# Fitting a helical minibinder to RsbW

How can a binder cover hydrophobic side chains that lie among charged ones? Burying a nonpolar surface releases ordered water, but burying a charge without a partner is costly. This site on the serine/threonine-protein kinase RsbW, from Pseudonocardiaceae, poses both problems, because its helices display leucine, valine and phenylalanine close to acidic residues and arginines.

Target sequence: MTVSQPDSTSEPAIPPVEVRIAATAVQISVVRAVAADLAMREDFDLDAIADLKLAVDEVCSTLVRLAAPGVVLSCEFRPGAGEITVRAGVLSASETLPRKDSFGWQVLTTLADSVQASVESAQDGFHLVRIELAKRSNSVVGG

Starting binder, 91 residues: DDLEEELEDFLWYRQRLKFLAELFERLGRKIERRYRRARNNGDGDENAEEVRRLLEQLRDLVREFYEEAREFLKFAEELEEEEEEEEEEEQ

In silico complex, binder last:
Amino acid sequence: MTVSQPDSTSEPAIPPVEVRIAATAVQISVVRAVAADLAMREDFDLDAIADLKLAVDEVCSTLVRLAAPGVVLSCEFRPGAGEITVRAGVLSASETLPRKDSFGWQVLTTLADSVQASVESAQDGFHLVRIELAKRSNSVVGG
Amino acid sequence: DDLEEELEDFLWYRQRLKFLAELFERLGRKIERRYRRARNNGDGDENAEEVRRLLEQLRDLVREFYEEAREFLKFAEELEEEEEEEEEEEQ
């Protein structure tokens, strides 16, 4: 079997970028730096870049607080169609989702264009807690 | 060990306080933009409602900042108490 060469006549979306770090405060800056670089490459305006960086910071901080000891924080970035989607998750001993009336959740809804969270059972009594957000490349569109 | 735990705690407080300061700046700029729009265009009700919502978030942010600062002060006081205990044991 030969390796298939992409013959698309249309430009495909940029491949996803996944960052995996220890779920600790000192590692959050790495995830934030990746978000900034991807947004710059996608020609996001400066306001949208600033918002995305802070949104990613808050998502990671929330997940670090929920993380079981010694786990990995996984953060996947999907750029495309004038938007970046961020999906982050950790294993947690708790099945608690962020409350929608919390300060952190309200911050996310102000900075991002959409945000949602989920939890599902994983093995050995742990839970996979995920937060997903999307940010469009233009923070301000027509007054 | 204890030193690594203390470093991790310090790094957490530093990161949170820095984030809250940056967030304060971003919310302030959003409020300023909406205020200027309302003043220039006279479309007061929607902009006023959004400014009120952002001001409530800013108030909540200041509370969060205060609580994080209080936790840092407790952390710093605990370190000072450990130093005093060590000095007493050396006497």

All structures and binding effects here are predictions; none of these binders has been made or tested.

The binder's first helix initially runs from Trp12, beside target Val64 and Arg65, to Arg33, beside target Asp47. Its second helix meets target Phe103, Gln106 and Thr110. Each mutant is built from, and compared with, the best design so far, called the reference. Mutations always refer to the binder.

## The center of the interface and its charged borders

The double mutant F19L/L20E is computed to be strongly unfavorable. In the reference's first helix, Phe19 lies against target Leu54, Asp57 and Glu58, while Leu20 touches target Phe103. The mutant has no reliable bound pose. A smaller side chain at 19 may cover too little surface, and a carboxylate at 20 is a poor partner for a phenyl ring, but the two effects cannot be separated.

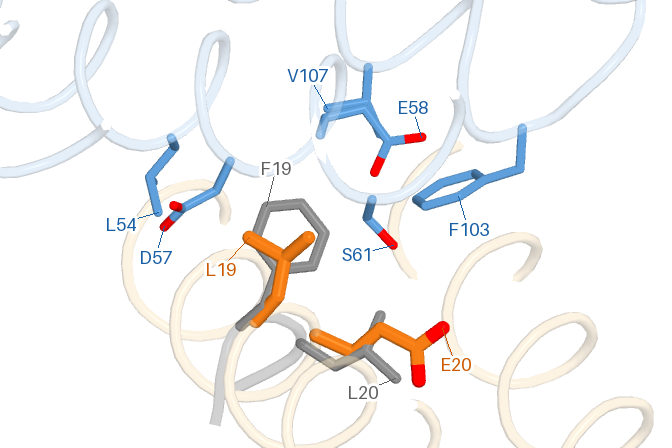
F19L and L20E near target Leu54, Asp57, Glu58 and Phe103, with old side chains in gray, new ones in orange and target residues in blue. Here and below, any dashes link polar atoms that lie close in one sampled model; the description keeps to bonds found in a majority of the models.

L61M, on the second helix, is also computed to be highly unfavorable. Binder Leu61 rests on target Phe103, and with methionine there the complex cannot be modelled with confidence. Both residues are hydrophobic, so leucine's branched, less flexible shape may matter, although this contact alone hardly explains so large an effect.

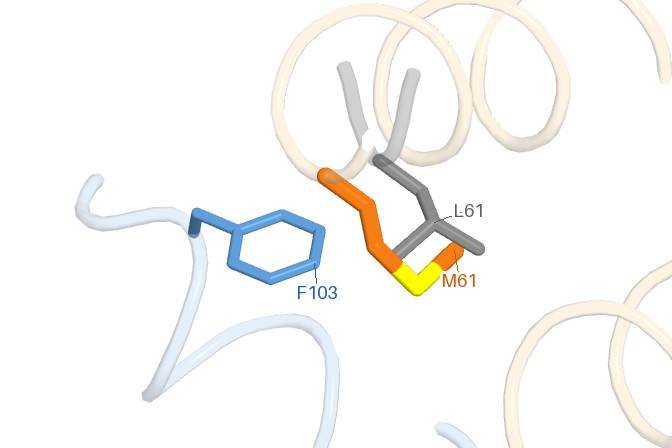
L61M beside target Phe103.

For L23K with R33M, the computed effect is very unfavorable. Binder Leu23 sits in a nonpolar patch formed by target Phe103, Val107 and Leu111, and binder Arg33 forms a salt bridge with target Asp47. No dependable pose emerges for the mutant. It puts a charge where the target is oily and removes one where the target is acidic; either could be costly.

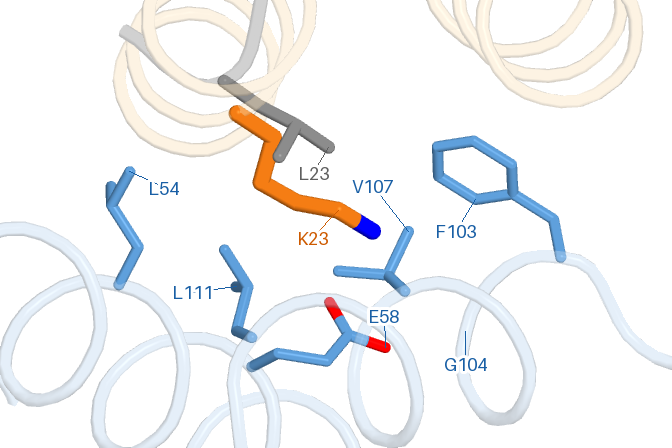
L23K laid onto the reference pose, near target Leu54, Phe103, Val107 and Leu111.

Combining R16L and D60A is computed to be markedly unfavorable. Binder Arg16 pairs with target Glu58, despite the nearby positive charge of target Arg65, whereas Asp60 on the second helix only grazes target Phe103 and Gln106. The mutant's placement is uncertain. Leucine cannot keep the salt bridge, which is a plausible cause, though D60A may contribute.

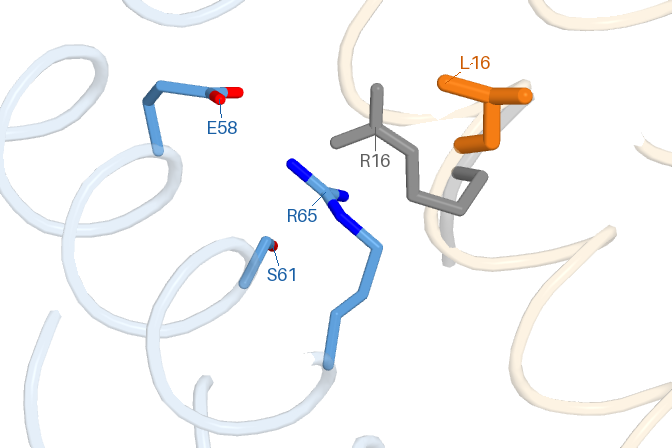
R16L near target Glu58, Ser61 and Arg65.

The mutant carrying R26H and Q91N is computed to be favorable. Binder Arg26 lies along target Asp47, Ala50 and Leu54 and forms salt bridges with Asp47 and Asp51. His26 keeps that packing and hydrogen-bonds to Asp51, while binder Lys30 gains a salt bridge to Asp47. The compact, polar ring may suit this spot while leaving Asp47 available to the lysine. Residue 91, at the binder's tail, has no lasting target contact in either form, so R26H is the likelier cause, although it is not tested alone. Both mutations enter the reference.

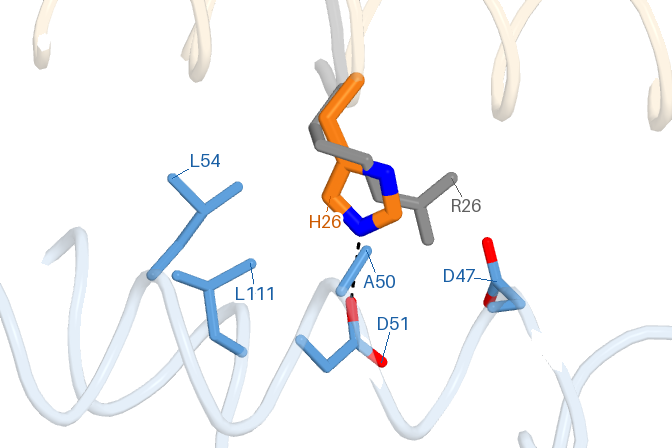
R26H among target Asp47, Ala50, Asp51 and Leu54.

## Along the first helix

Next, L23E with R34T is computed to be severely unfavorable. In this reference, binder Leu23 contacts target Val107 and Leu111, and binder Arg34 just brushes target Val141. The mutant yields no trustworthy pose. Both charge signs at 23 have now accompanied a large loss, suggesting that the patch cannot compensate a charge stripped of water, though each came with a second mutation.

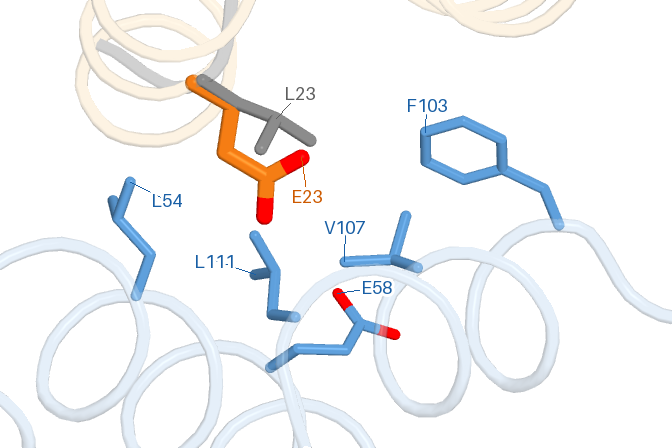
L23E superimposed on the reference pose, with target Leu54, Phe103, Val107 and Leu111.

R16W together with H26V gives an unfavorable computed result. Binder Trp16 reaches target Phe103 but gives up the salt bridge to Glu58. Val26 retains only target Leu54, losing histidine's packing on Asp47 and Ala50 and its hydrogen bond to Asp51. Binder Lys30 also releases target Asp47, and binder Trp12 leaves target Arg65. The new aromatic contact apparently does not repay these losses.

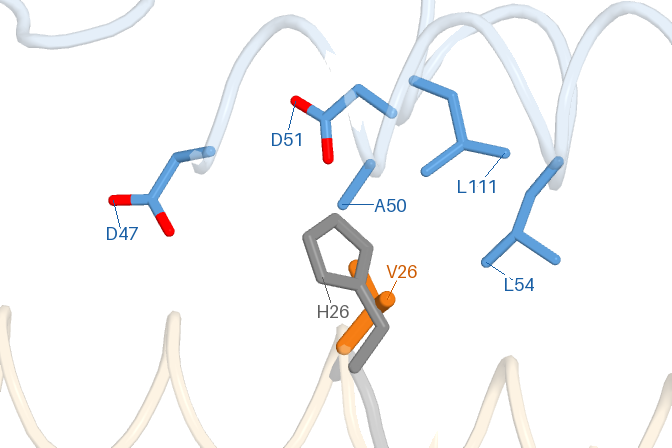
H26V near target Asp47, Ala50, Asp51 and Leu54.

On its own, L23T is computed to be unfavorable. Leucine's contacts with target Val107 and Leu111 disappear, and threonine only skims target Leu54. Shorter and partly polar, it probably cannot reach across to the hydrophobic patch. Here the loss can be assigned to position 23.

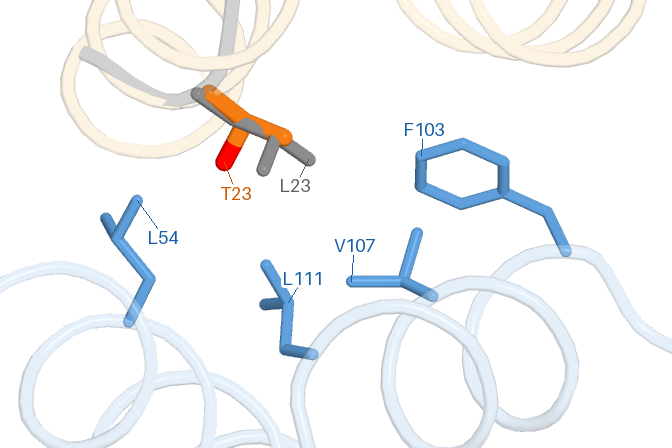
L23T with target Leu54, Val107 and Leu111.

The single mutation F19N is likewise computed to be unfavorable. Where phenylalanine spans target Leu54, Asp57 and Glu58, asparagine touches only Asp57. Binder Lys18 also ends up near the like charge of target Arg32. Even acidic side chains have methylene groups to pack against, and a broad ring presumably covers these better than a small amide.

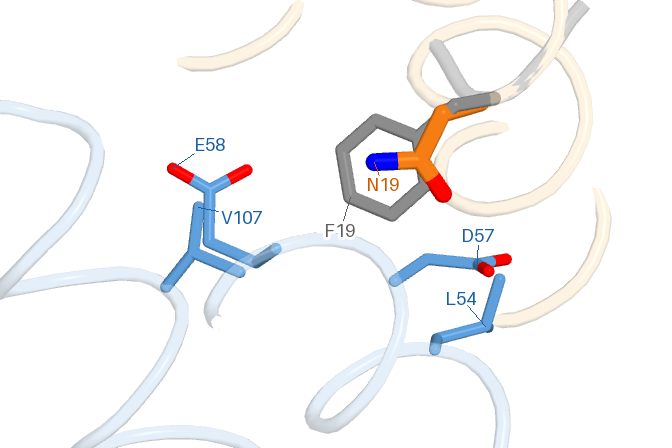
F19N beside target Leu54, Asp57 and Glu58.

When R16Q is paired with R33A, the computed outcome is unfavorable. Binder Gln16 trades the salt bridge with target Glu58 for hydrogen bonds to Ser61 and Arg65, and Ala33 loses hold of target Asp47. Elsewhere, binder Gln15 gains packing on target Ala25, and binder Asp60 on target Phe103. These additions seem not to replace the ion pairs, though neither arginine's share is known.

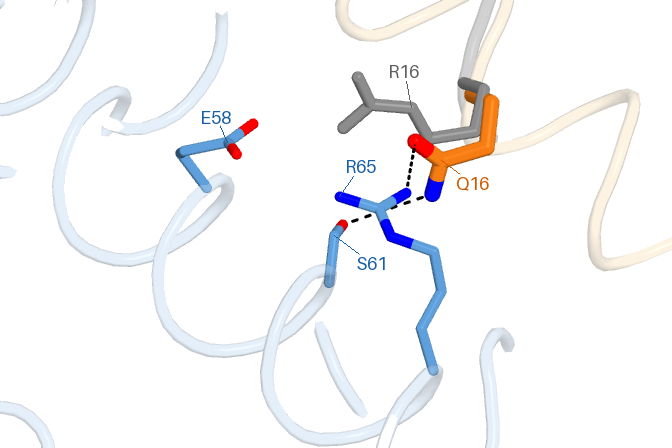
R16Q near target Glu58, Ser61 and Arg65.

L23I exchanges one isomer for another and is computed to be strongly unfavorable. Isoleucine keeps target Val107 but loses Leu111, and the binder shifts. Binder Arg16 and Phe19 now touch target Phe103 and Val107, respectively. Binder Lys30 lies against target Asp47 without its salt bridge, Trp12 leaves target Ser61, and Gln57 loses its hydrogen bond to target Thr110. Isoleucine branches closer to the backbone than leucine, which may alter how the whole helix seats. Hydrophobicity alone is evidently insufficient.

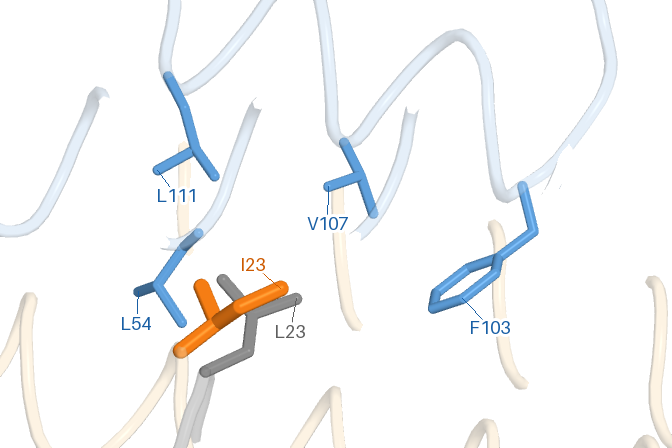
L23I among target Leu54, Phe103, Val107 and Leu111.

A large unfavorable effect is computed for F19R with K30R. Binder Arg19 touches target Asp57 and hydrogen-bonds to Ser61, but abandons Leu54 and Glu58 and forms no salt bridge. At binder position 30, lysine engages both target Asp47 and Asp51, whereas arginine keeps only Asp51. An acidic neighborhood does not guarantee that an arginine will find a useful geometry.

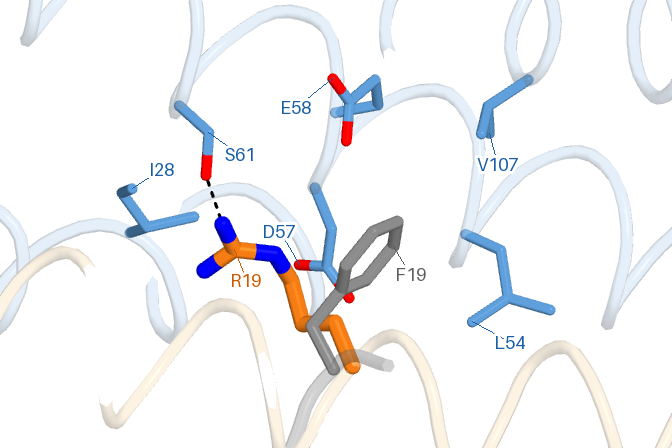
F19R near target Leu54, Asp57, Glu58 and Ser61.

Q15F and E86W together are computed to be favorable. In the reference, binder Gln15 hydrogen-bonds to target Asp57. Phe15 instead packs against Ala25, Ile28, Asp57 and Ser61, reaching nonpolar surface that glutamine leaves largely unused. Burying that surface probably outweighs the lost hydrogen bond. Position 86, far along the second helix, makes no stable target contact before or after, so the contacts point to Q15F without isolating it. This mutant becomes the reference, with both mutations retained.

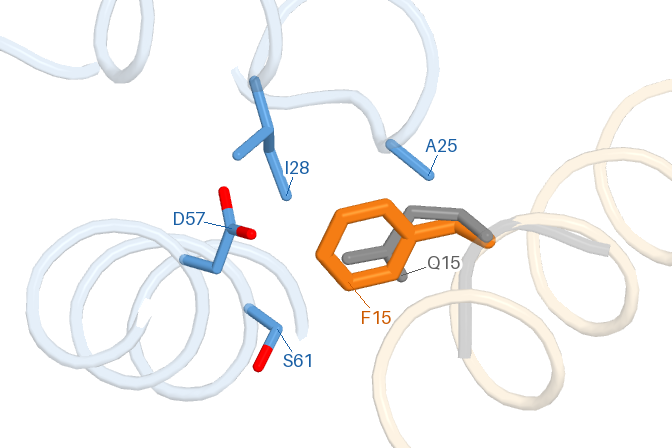
Q15F against target Ala25, Ile28, Asp57 and Ser61.

## Where the two helices meet the target

With F19H and R53P, the computed change is unfavorable. Binder His19 preserves the packing on target Leu54, Asp57 and Glu58 and adds a hydrogen bond to Glu58, while binder Leu23 gains contact with target Leu54. On the second helix, Pro53 loses arginine's hydrogen bond to target Thr110. Proline also lacks the backbone NH that a helix needs, so it may be responsible. The result says little about histidine at 19 by itself.

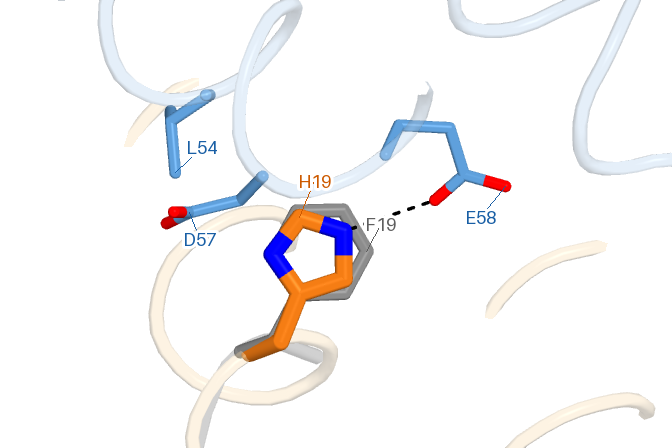
F19H with target Leu54, Asp57 and Glu58.

L54F, in the binder's second helix, is computed to be unfavorable. Leucine and phenylalanine both make only glancing contact with target Thr110. Farther away, binder Asp9 gains a salt bridge to target Arg65, binder Trp12 and Arg16 gain hydrogen bonds to target Ser61 (Trp12 to its backbone), and binder Phe15 loses target Ala25. The larger ring may disturb the binder's own packing, but the contacts give no clear explanation.

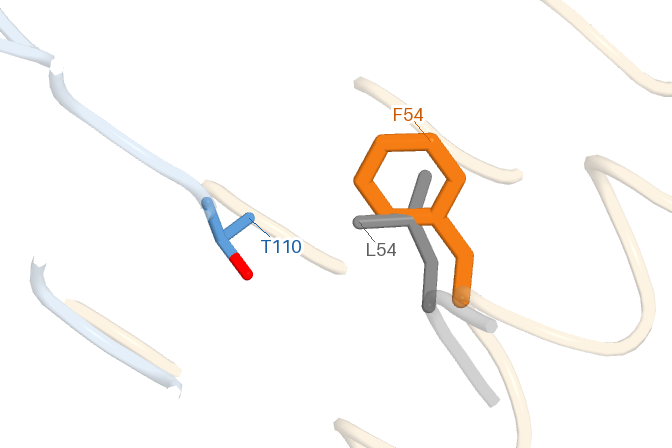
L54F near target Thr110.

The pair E22D/L23F is computed to be unfavorable. Binder Glu22 forms a salt bridge with target Arg32, although it lies near the like charge of target Asp57. Aspartate, one methylene shorter, loses that bridge and makes only slight contact with target Leu54. Binder Phe23 keeps target Val107 and Leu111 and adds Phe103. The lost bridge could explain the result, but so could an oversized ring at a position that appears sensitive to shape.

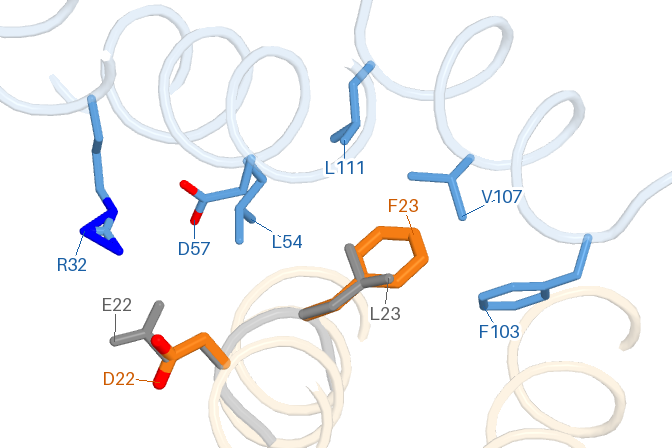
E22D and L23F near target Arg32, Asp57, Phe103, Val107 and Leu111.

For Q57L, the computed effect is favorable. Gln57, on the binder's second helix, hydrogen-bonds to target Thr110 and the backbone of Gln106. Leucine gives up these bonds and nestles against Phe103, Gln106, Val107 and Thr110. It probably extends the hydrophobic cluster around binder Leu23, and hydrogen bonds that water can also supply may be cheap to surrender. The mutation is carried forward.

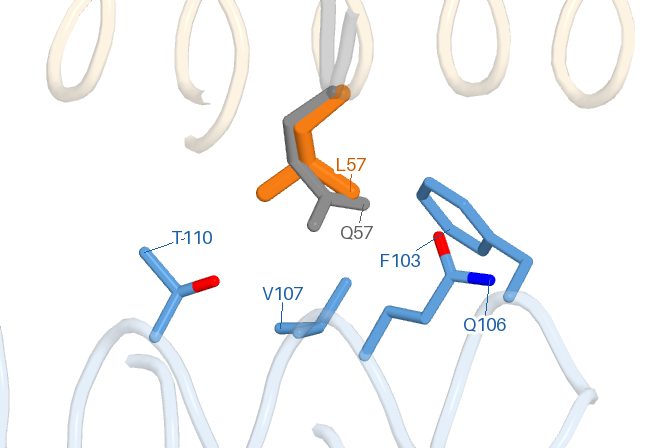
Q57L against target Phe103, Gln106, Val107 and Thr110.

## The interface as a whole

The best design combines Q15F, R26H, Q57L, E86W and Q91N. It is computed to be far more favorable than the starting binder, and its interface is predicted with confidence.

Final binder: DDLEEELEDFLWYRFRLKFLAELFEHLGRKIERRYRRARNNGDGDENAEEVRRLLELLRDLVREFYEEAREFLKFAEELEEEEEEWEEEEN

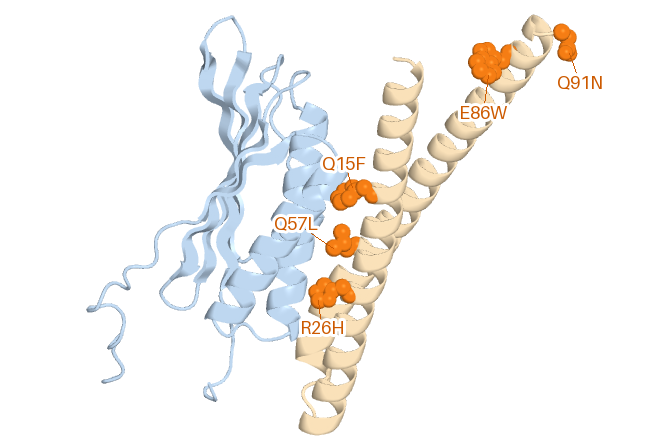
The final complex, with the target in pale blue, the binder in pale orange and side chains that differ from the start as orange spheres.

The predictions favor a well-fitted nonpolar center. On the binder's first helix, this means Phe15 toward target Ala25 and Ile28, a broad ring such as Phe19 over target Leu54, Asp57 and Glu58, and leucine specifically at 23, against target Val107. Binder Leu20, Leu57 and Leu61 gather around target Phe103. Binder Trp12 lies against target Ser61 and Arg65, though it is never varied.

Around that center, the predictions favor polar side chains that reach their partners: binder Arg16 to target Glu58, Glu22 to target Arg32, His26 to target Asp51, and Lys30 and Arg33 to the acidic region around target Asp47. Support for these comes from double mutants, so their individual contributions are uncertain.

The predictions argue against charged or β-branched residues at binder position 23, a small polar residue at 19, methionine at 61 and phenylalanine at 54. More tentatively, they discourage proline at 53 and mutations that strip away the bordering salt bridges.